# Side-chain chemistry of a minibinder against a STAS domain-containing protein

The target was a STAS domain-containing protein from Nitrospirota.

Target sequence: MNNFSILSKTINGIVIFLPKGYVNDLGAENLEHACEEFLSKEMKKVVINFSEIQYINSIGASIFTGIVQKIAEHNGMLCFTNMKKVHSDVFEMLGITRHVKVFKEEKDAVNFLKESN

Starting minibinder sequence: MTDEEWRARAERFLARLKRWLEANGKSPGAIKAVIDKFRELGELSEIDDELANRQLFELAREMVKLR

Predicted complex (target, then binder):
């Protein structure tokens, strides 16, 4: 059974999303809307932790281009963490990874963002 | 959600992807190939998520290797 949920947490002006399950059009759109809500509150240091994502389909992946653009429009910073090779290859194919800082673990992205201005 | 409604939503997201790929300097032929394949895989995922995901991964692996 494919389920989707997003946990979010904040620390020092950084929002960390932990999407879980299957990132299709509905899941990715929910993630985009969640990002937009935090951006509207001037929380523009964003981490997306991929550790609980099972699948990303083609439509879900395409929505990430909108997430990258929205964060850039707010002069924010986006980090990805805990990516599997399959997911990183997809985002490399789309040209997303050159716009995002990628870290192996969530704590590394948080430390990077704490020291950024 | 009907198939027609899902397809209309998917096309809106593919149009955003197309504009992204154009802004990132991809050729018209490469963009058409990606958009056509992503549409195909999106429809497949409505039937068989695991097969669609495997095919997306294989496409991505091949395209990254070619560049």
């Amino acid at each position: 059974m494919n389920n989707f949920s997003i946990l979010s947490k904040t620390i020092n002006g950084i929002v960390i999303f932990l999407p879980k399950g299957y990132v299709n059009d509905l899941g990715a759109e929910n993630l985009e809307h969640a990002c937009e809500e935090f951006l509207s509150k001037e929380m523009k240091k964003v981490v997306i932790n991929f550790s609980e994502i099972q699948y990303i389909n083609s439509i879900g992946a395409s929505i990430f281009t909108g997430i990258v653009q929205k964060i850039a429009e707010h002069n924010g910073m986006l980090c990805f963490t805990n990516m599997k090779k399959v997911h990183s290859d997809v985002f490399e194919m789309l040209g997303i990874t050159r716009h995002v800082k990628v870290f192996k673990e969530e704590k590394d992205a948080v430390n990077f963002l704490k020291e950024s201005n | 959600m009907t198939d027609e409604e899902w397809r209309a939503r998917a096309e809106r997201f593919l149009a955003r992807l197309k504009r992204w790929l154009e802004a990132n300097g991809k050729s018209p032929g490469a963009i058409k190939a990606v958009i056509d394949k992503f549409r195909e895989l999106g429809e497949l995922s409505e039937i068989d998520d695991e097969l669609a995901n495997r095919q997306l991964f294989e496409l991505a692996r091949e395209m990254v290797k070619l560049r």

All structures and effects on binding described here were predicted by computation, and none was measured in an experiment.

## Binder helices 1 and 2 and the loop between them

The first variant, L14I/V34Y, left predicted affinity about where it was in the starting design, which remained the baseline. In binder helix 1, Ile14 lay against target Ile59 just as leucine had. In helix 2, Val34 had only grazed target Leu94, whereas the larger tyrosine reached target Met93. That added packing brought the pair no net benefit.

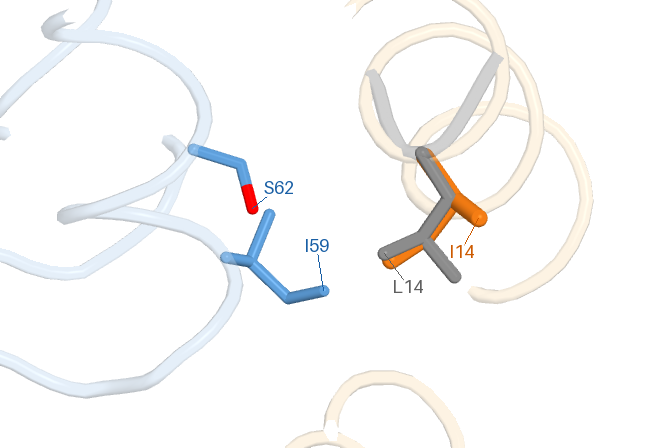
The L14I mutation beside target Ile59 and Ser62, with the old side chain in gray, the new one in orange and target residues in blue. These views use one predicted model apiece and draw its polar contacts as dashes; the text follows the consensus of the predictions, so the two can differ.

With F13H/K26F, predicted affinity rose, and this variant became the baseline. His13 in helix 1 kept phenylalanine's packing against target Glu29, Ile59 and Ile63 and added a hydrogen bond to Glu29. In the binder loop, Lys26 had placed a positive charge near target Arg98, while Phe26 rested on target Met93, Leu94 and Gly95. Nearby, binder Leu21 gained contact with Leu94, and binder Asn24 made a backbone hydrogen bond to Arg98. Either a polar ring beside an acid or nonpolar packing in place of repulsion could explain the gain.

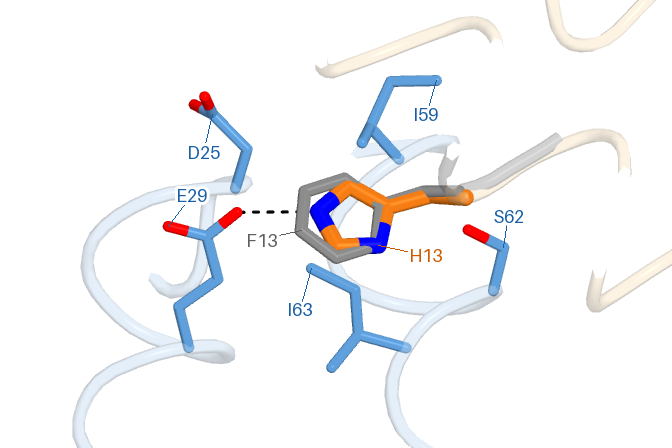
The F13H mutation among target Asp25, Glu29, Ile59, Ser62 and Ile63.

The modelled interface improved with A30Y/E46Q, and both helix 2 mutations were carried forward. Ala30 had made no lasting contact, but Tyr30 was long enough to hydrogen-bond to the backbone of target Met93. Binder position 46 had no steady partner as either glutamate or glutamine. The tyrosine offered the more visible explanation, although removing a negative charge may also have mattered.

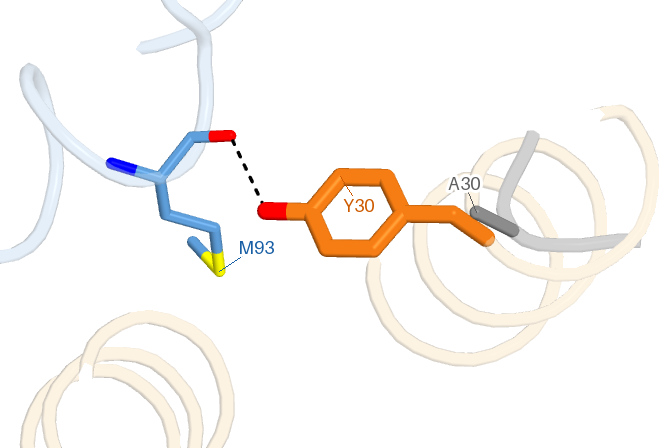
The A30Y mutation and target Met93.

L17I/F26Y made predicted affinity fall and was set aside. Ile17 in helix 1 retained leucine's contacts with target Ser62 and Leu94 and added Thr65. In the loop, Tyr26 kept its ring on target Leu94, Gly95 and Arg98, and hydrogen-bonded to Arg98 and the Gly95 backbone. Farther away, however, binder Gly42 and Ser45 lost their hydrogen bonds to target Ser58 and Asn57. The local gains may have come with a less favorable seating of the binder, though neither mutation could be singled out.

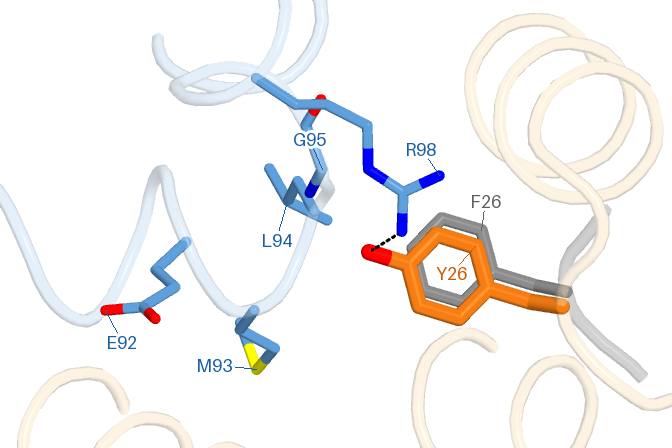
The F26Y mutation with target Glu92, Met93, Leu94, Gly95 and Arg98.

For L17S/L59V, predicted affinity held steady, and the baseline stayed in place. Binder Ser17 exchanged leucine's packing on target Ser62 and Leu94 for hydrogen bonds to Ser62 and Thr65. In helix 3, the shorter Val59 nearly lost touch with target Met93. Position 17 faced both hydroxyl groups and a nonpolar side chain, so polar bonds may have compensated for the lost packing.

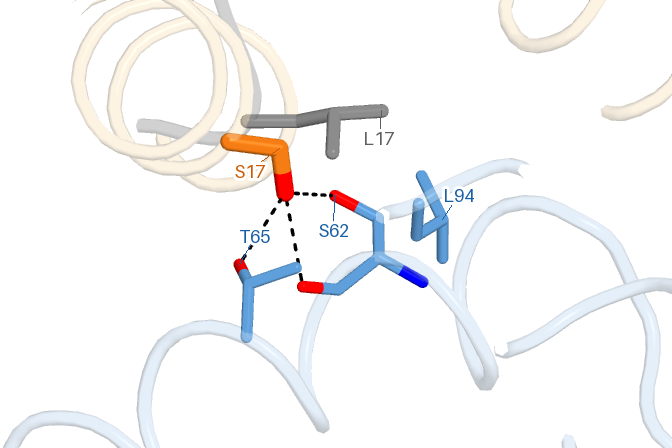
The L17S mutation near target Ser62, Thr65 and Leu94.

## The surface around target Met93 and Leu94

L59I, tested alone, made no appreciable difference to the modelled interface and was not kept. Leucine at this helix 3 position had leaned on target Met93, while isoleucine, like valine before it, scarcely reached it. This particular contact therefore seemed to contribute little.

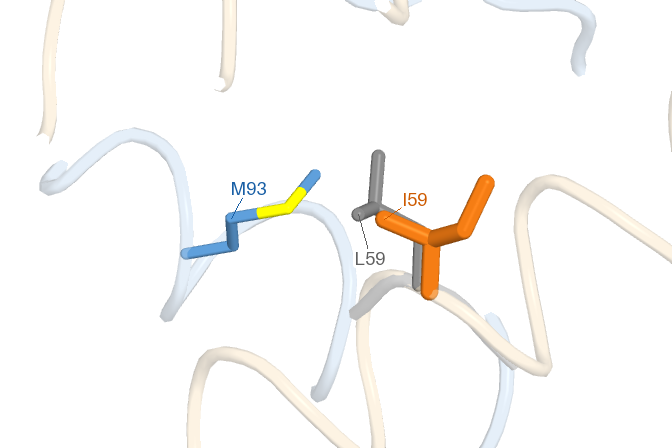
The L59I mutation next to target Met93.

Predicted affinity was essentially unchanged by L56M, so the baseline retained leucine. Methionine occupied the same place between binder helix 3 and target Asn57, Ser58 and Val90. A flexible nonpolar chain of similar volume apparently did the same job.

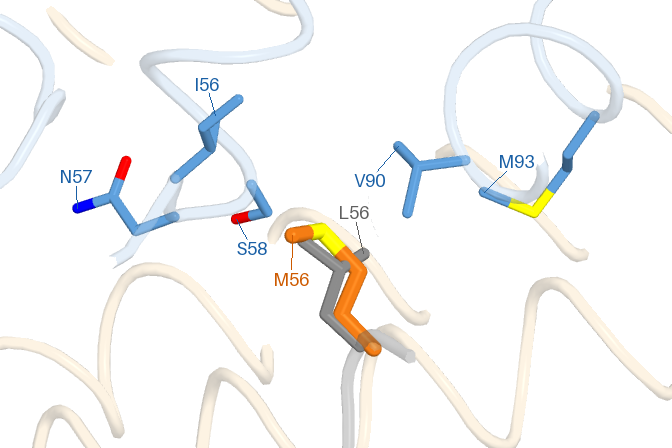
The L56M mutation with target Ile56, Asn57, Ser58, Val90 and Met93.

With R16Q/W20L, both in helix 1, the modelled interface deteriorated, and the pair was dropped. Gln16 lost arginine's salt bridge to target Glu32, though it also removed a positive charge from beside target Lys70. Binder Trp20 had spanned target Thr65, Val68, Ile96 and His99 and hydrogen-bonded to the backbone of Leu94; Leu20 reached only Thr65. Leucine has neither the broad face nor the hydrogen-bond donor of an indole ring. That was a plausible cause, but this variant could not separate it from the lost salt bridge.

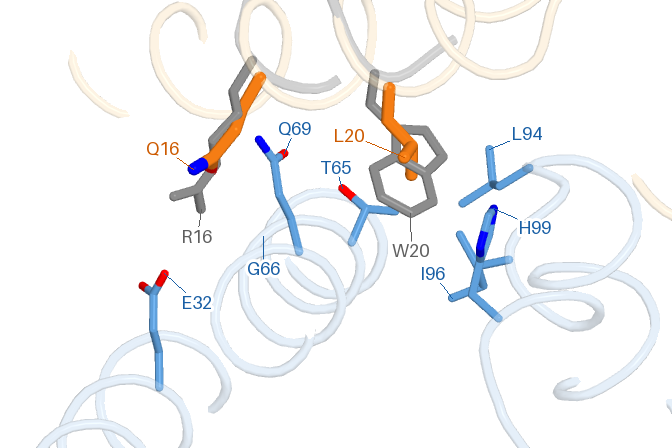
The R16Q/W20L mutations with target Glu32, Thr65, Gly66, Gln69, Leu94, Ile96 and His99.

F38Y lowered predicted affinity, and phenylalanine stayed. In helix 2, either ring lay against target Ser58, Met93 and Leu94, and the binder's backbone hydrogen bond to Ser58 persisted. The contacts thus did not explain the decline. One possibility was the cost of taking a hydroxyl out of water and placing it in a largely nonpolar site without a new partner.

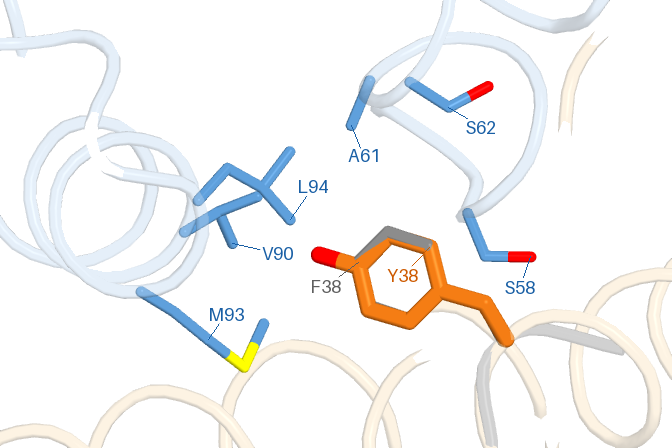
The F38Y mutation among target Ser58, Ala61, Ser62, Val90, Met93 and Leu94.

## The amino-terminal end of binder helix 1

A10L left the modelled interface neither better nor worse and was not adopted. Leucine touched target Ile59, as alanine had. Binder Leu41 gained contact with target Ser58, but binder Leu14 came away from Ile59, His13 lost its packing on target Glu29, and binder Phe38 lost its backbone hydrogen bond to Ser58. The extra bulk appeared mainly to redistribute contacts.

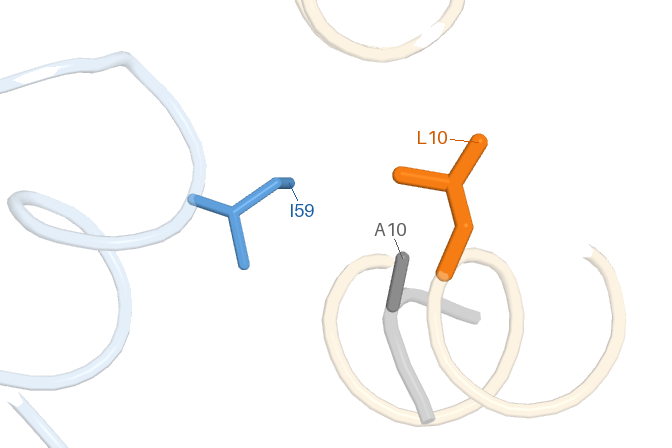
The A10L mutation beside target Ile59.

After D3E, predicted affinity was much the same, and the baseline was retained. Neither acid at binder position 3 engaged the target consistently. Adding a methylene group while preserving the charge would be expected to matter little at such a site.

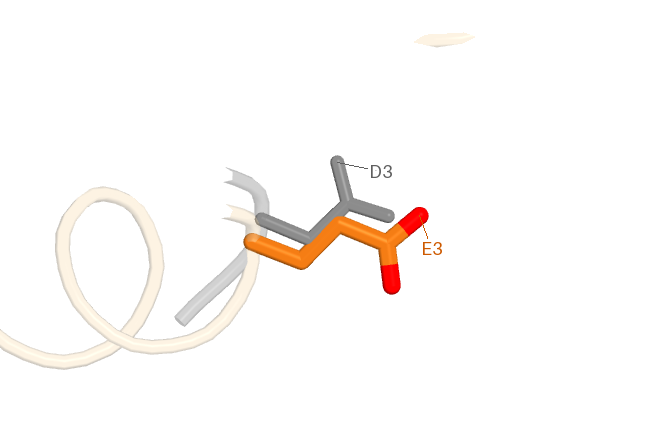
The D3E mutation, with no target residue near enough to be drawn.

R9H/L21Y came out level with the baseline in predicted affinity and was not carried forward. Binder Arg9 had formed a salt bridge with target Glu29, whereas His9 hydrogen-bonded to both Asp25 and Glu29. Farther along helix 1, Tyr21 kept leucine's contact with target Leu94 and added packing on Met93 and a hydrogen bond to its backbone. Binder Phe26 meanwhile lost contact with Leu94, so gains at both sites may have been offset by what they displaced.

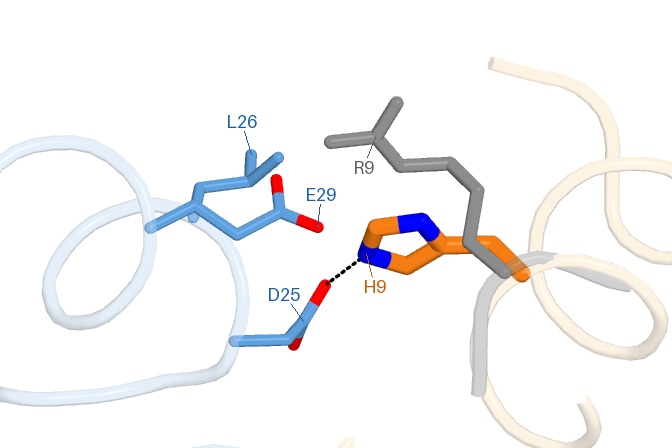
The R9H mutation near target Asp25, Leu26 and Glu29.

## Along binder helix 3

Under R9K/A60F, predicted affinity fell, and neither mutation was kept. Lys9 in helix 1 preserved the positive charge and paired with target Asp25 as well as Glu29. In helix 3, Ala60 had fitted against target Asp89, Val90 and Met93. Phe60 exchanged Val90 for target Glu92, and binder Val64 lost its contacts with Asp89 and Glu92. A large ring may have propped the helix away from the target, although A60F was not tested alone.

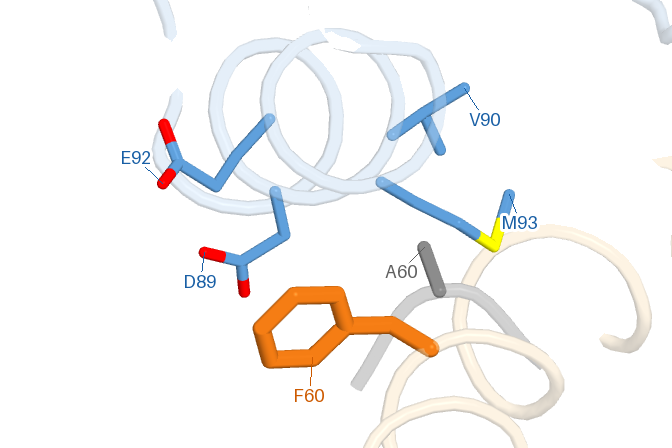
The A60F mutation with target Asp89, Val90, Glu92 and Met93.

L56F/M63L caused the modelled interface to deteriorate, leaving the baseline as it was. Binder Phe56 kept leucine's partners and also reached target Ile56, Ala61 and Met93, while binder Leu63 touched Met93 as methionine had. Yet binder Ser45 lost its hydrogen bond to target Asn57, binder Asn53 lost its bond to the Ile56 backbone, and binder Phe57 left target His87. Since methionine had been tolerated at position 56, the rigid ring may have been too bulky, though a cost from M63L remained possible.

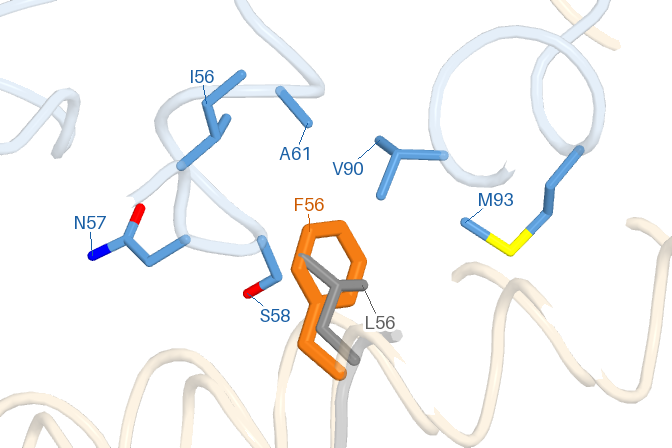
The L56F mutation among target Ile56, Asn57, Ser58, Ala61, Val90 and Met93.

D49P raised predicted affinity and entered the baseline. Near the start of helix 3, Asp49 had only brushed target Tyr22, whereas proline settled against Tyr22 and Met1. Binder Phe38 also gained contact with target Ser62, and binder Leu56 with target Ile56. Proline packs well against aromatic rings and is readily accommodated in the first turn of a helix, so both packing and a more constrained backbone could have contributed.

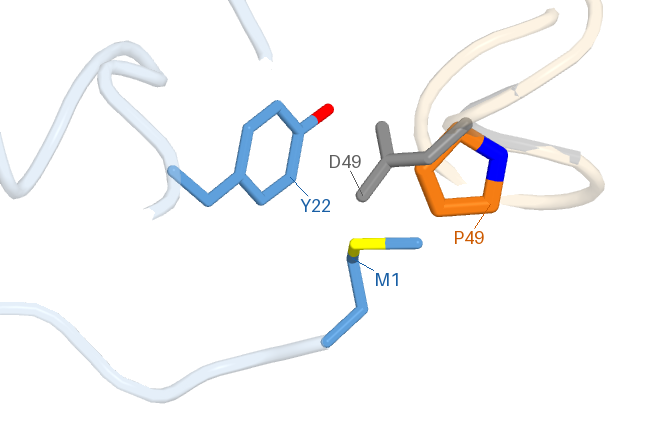
The D49P mutation beside target Met1 and Tyr22.

F57N/R67L had little effect on predicted affinity and was not retained. Binder Phe57 had covered target Val86, His87 and Val90, but asparagine touched only Val86. At the binder's carboxyl terminus, Leu67 still rested on target Glu92 without arginine's salt bridge or its hydrogen bond to the backbone. It also removed a like charge from near target Arg98. Either that relief balanced the losses, or the lost contacts had been worth little.

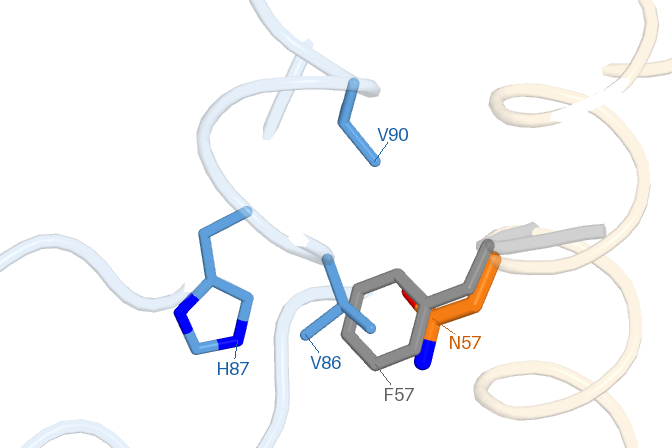
The F57N mutation with target Val86, His87 and Val90.

## The target helices bearing Thr65 and Val86

With R9S/W20Y in helix 1, the modelled interface was about as good as before, and the baseline stood. Ser9 gave up the salt bridge to target Glu29 and hardly reached that residue. Binder Tyr20 kept tryptophan's contacts with target Thr65 and Ile96, traded Val68 and His99 for Gln69, and hydrogen-bonded to the backbone of Gly95 instead of Leu94. Unlike the earlier leucine, tyrosine supplied both an aromatic face and a donor, which may explain why it was tolerated.

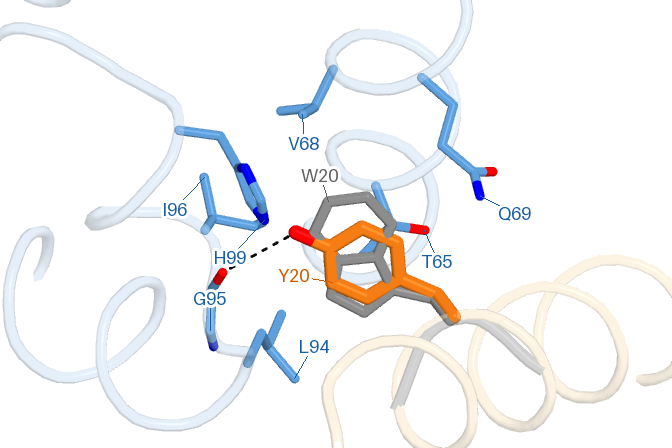
The W20Y mutation among target Thr65, Val68, Gln69, Leu94, Gly95, Ile96 and His99.

F57V produced no clear shift in predicted affinity and was not adopted. Valine in helix 3 kept contact with target Val86 but lost His87 and Val90, and binder Pro49 lost touch with target Met1. As a single mutation, it supported the inference that the aromatic ring at binder position 57 was dispensable.

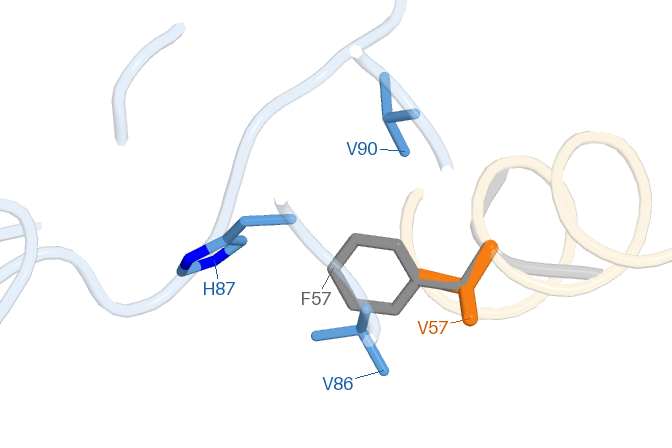
The F57V mutation near target Val86, His87 and Val90.

R16H left predicted affinity roughly unchanged, so arginine stayed. His16 in helix 1 lost the salt bridge to target Glu32, avoided the like charge of target Lys70, and hydrogen-bonded to target Thr65 and Gln69. The salt bridge therefore seemed replaceable. This pointed toward W20L as the cause of the decline with R16Q/W20L, although glutamine had not made these compensating bonds.

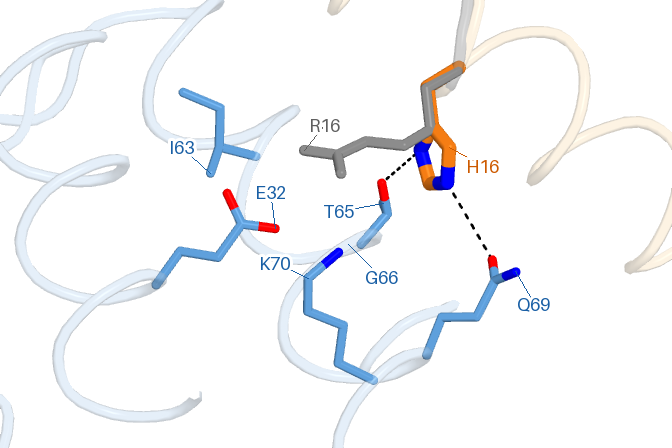
The R16H mutation with target Glu32, Ile63, Thr65, Gly66, Gln69 and Lys70.

## The interface as a whole

The best design overall carried F13H/K26F/A30Y/E46Q/D49P. Its interface was modelled with confidence and ranked far above that of the starting design.

Final minibinder sequence: MTDEEWRARAERHLARLKRWLEANGFSPGYIKAVIDKFRELGELSQIDPELANRQLFELAREMVKLR

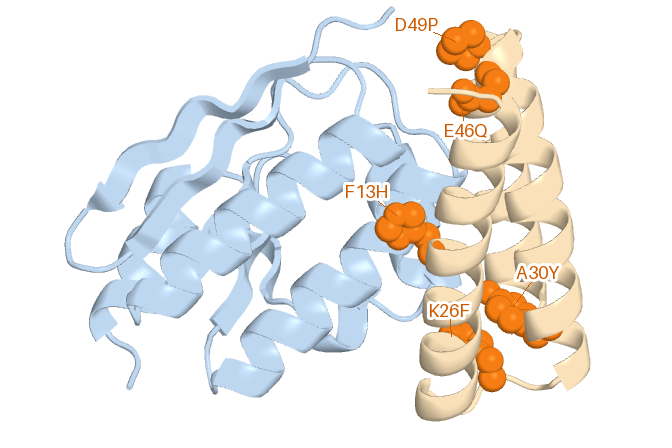
The whole final complex, with the target in pale blue, the binder in pale orange and side chains that differ from the start as orange spheres.

The predictions favored a binder that covered the target surface from Met93 to Ile96 with aromatic side chains. These were Phe38, Phe26 and a ring with a hydrogen-bond donor at position 20, joined by Tyr30 bonding to the Met93 backbone. Elsewhere they favored binder His13 beside target Glu29 and binder Pro49 against target Tyr22. Of the retained mutations, only D49P was shown to help the prediction on its own.

Along helix 3, the better-ranked designs had leucine or methionine at position 56 and a small alanine at 60, both against target Val90. They also kept the binder's hydrogen bonds to target Ile56, Asn57 and Ser58, although losing some of these was not always costly. Binder positions 9, 10, 16, 57 and 59 were more permissive.

The predictions argued against tyrosine at binder position 38. Less certainly, because the mutations came in pairs, they disfavored leucine at 20, phenylalanine at 56 or 60, the L17I/F26Y combination, and lysine at 26 beside target Arg98. Additional contacts alone did not ensure higher predicted affinity, particularly when they came at the expense of existing ones.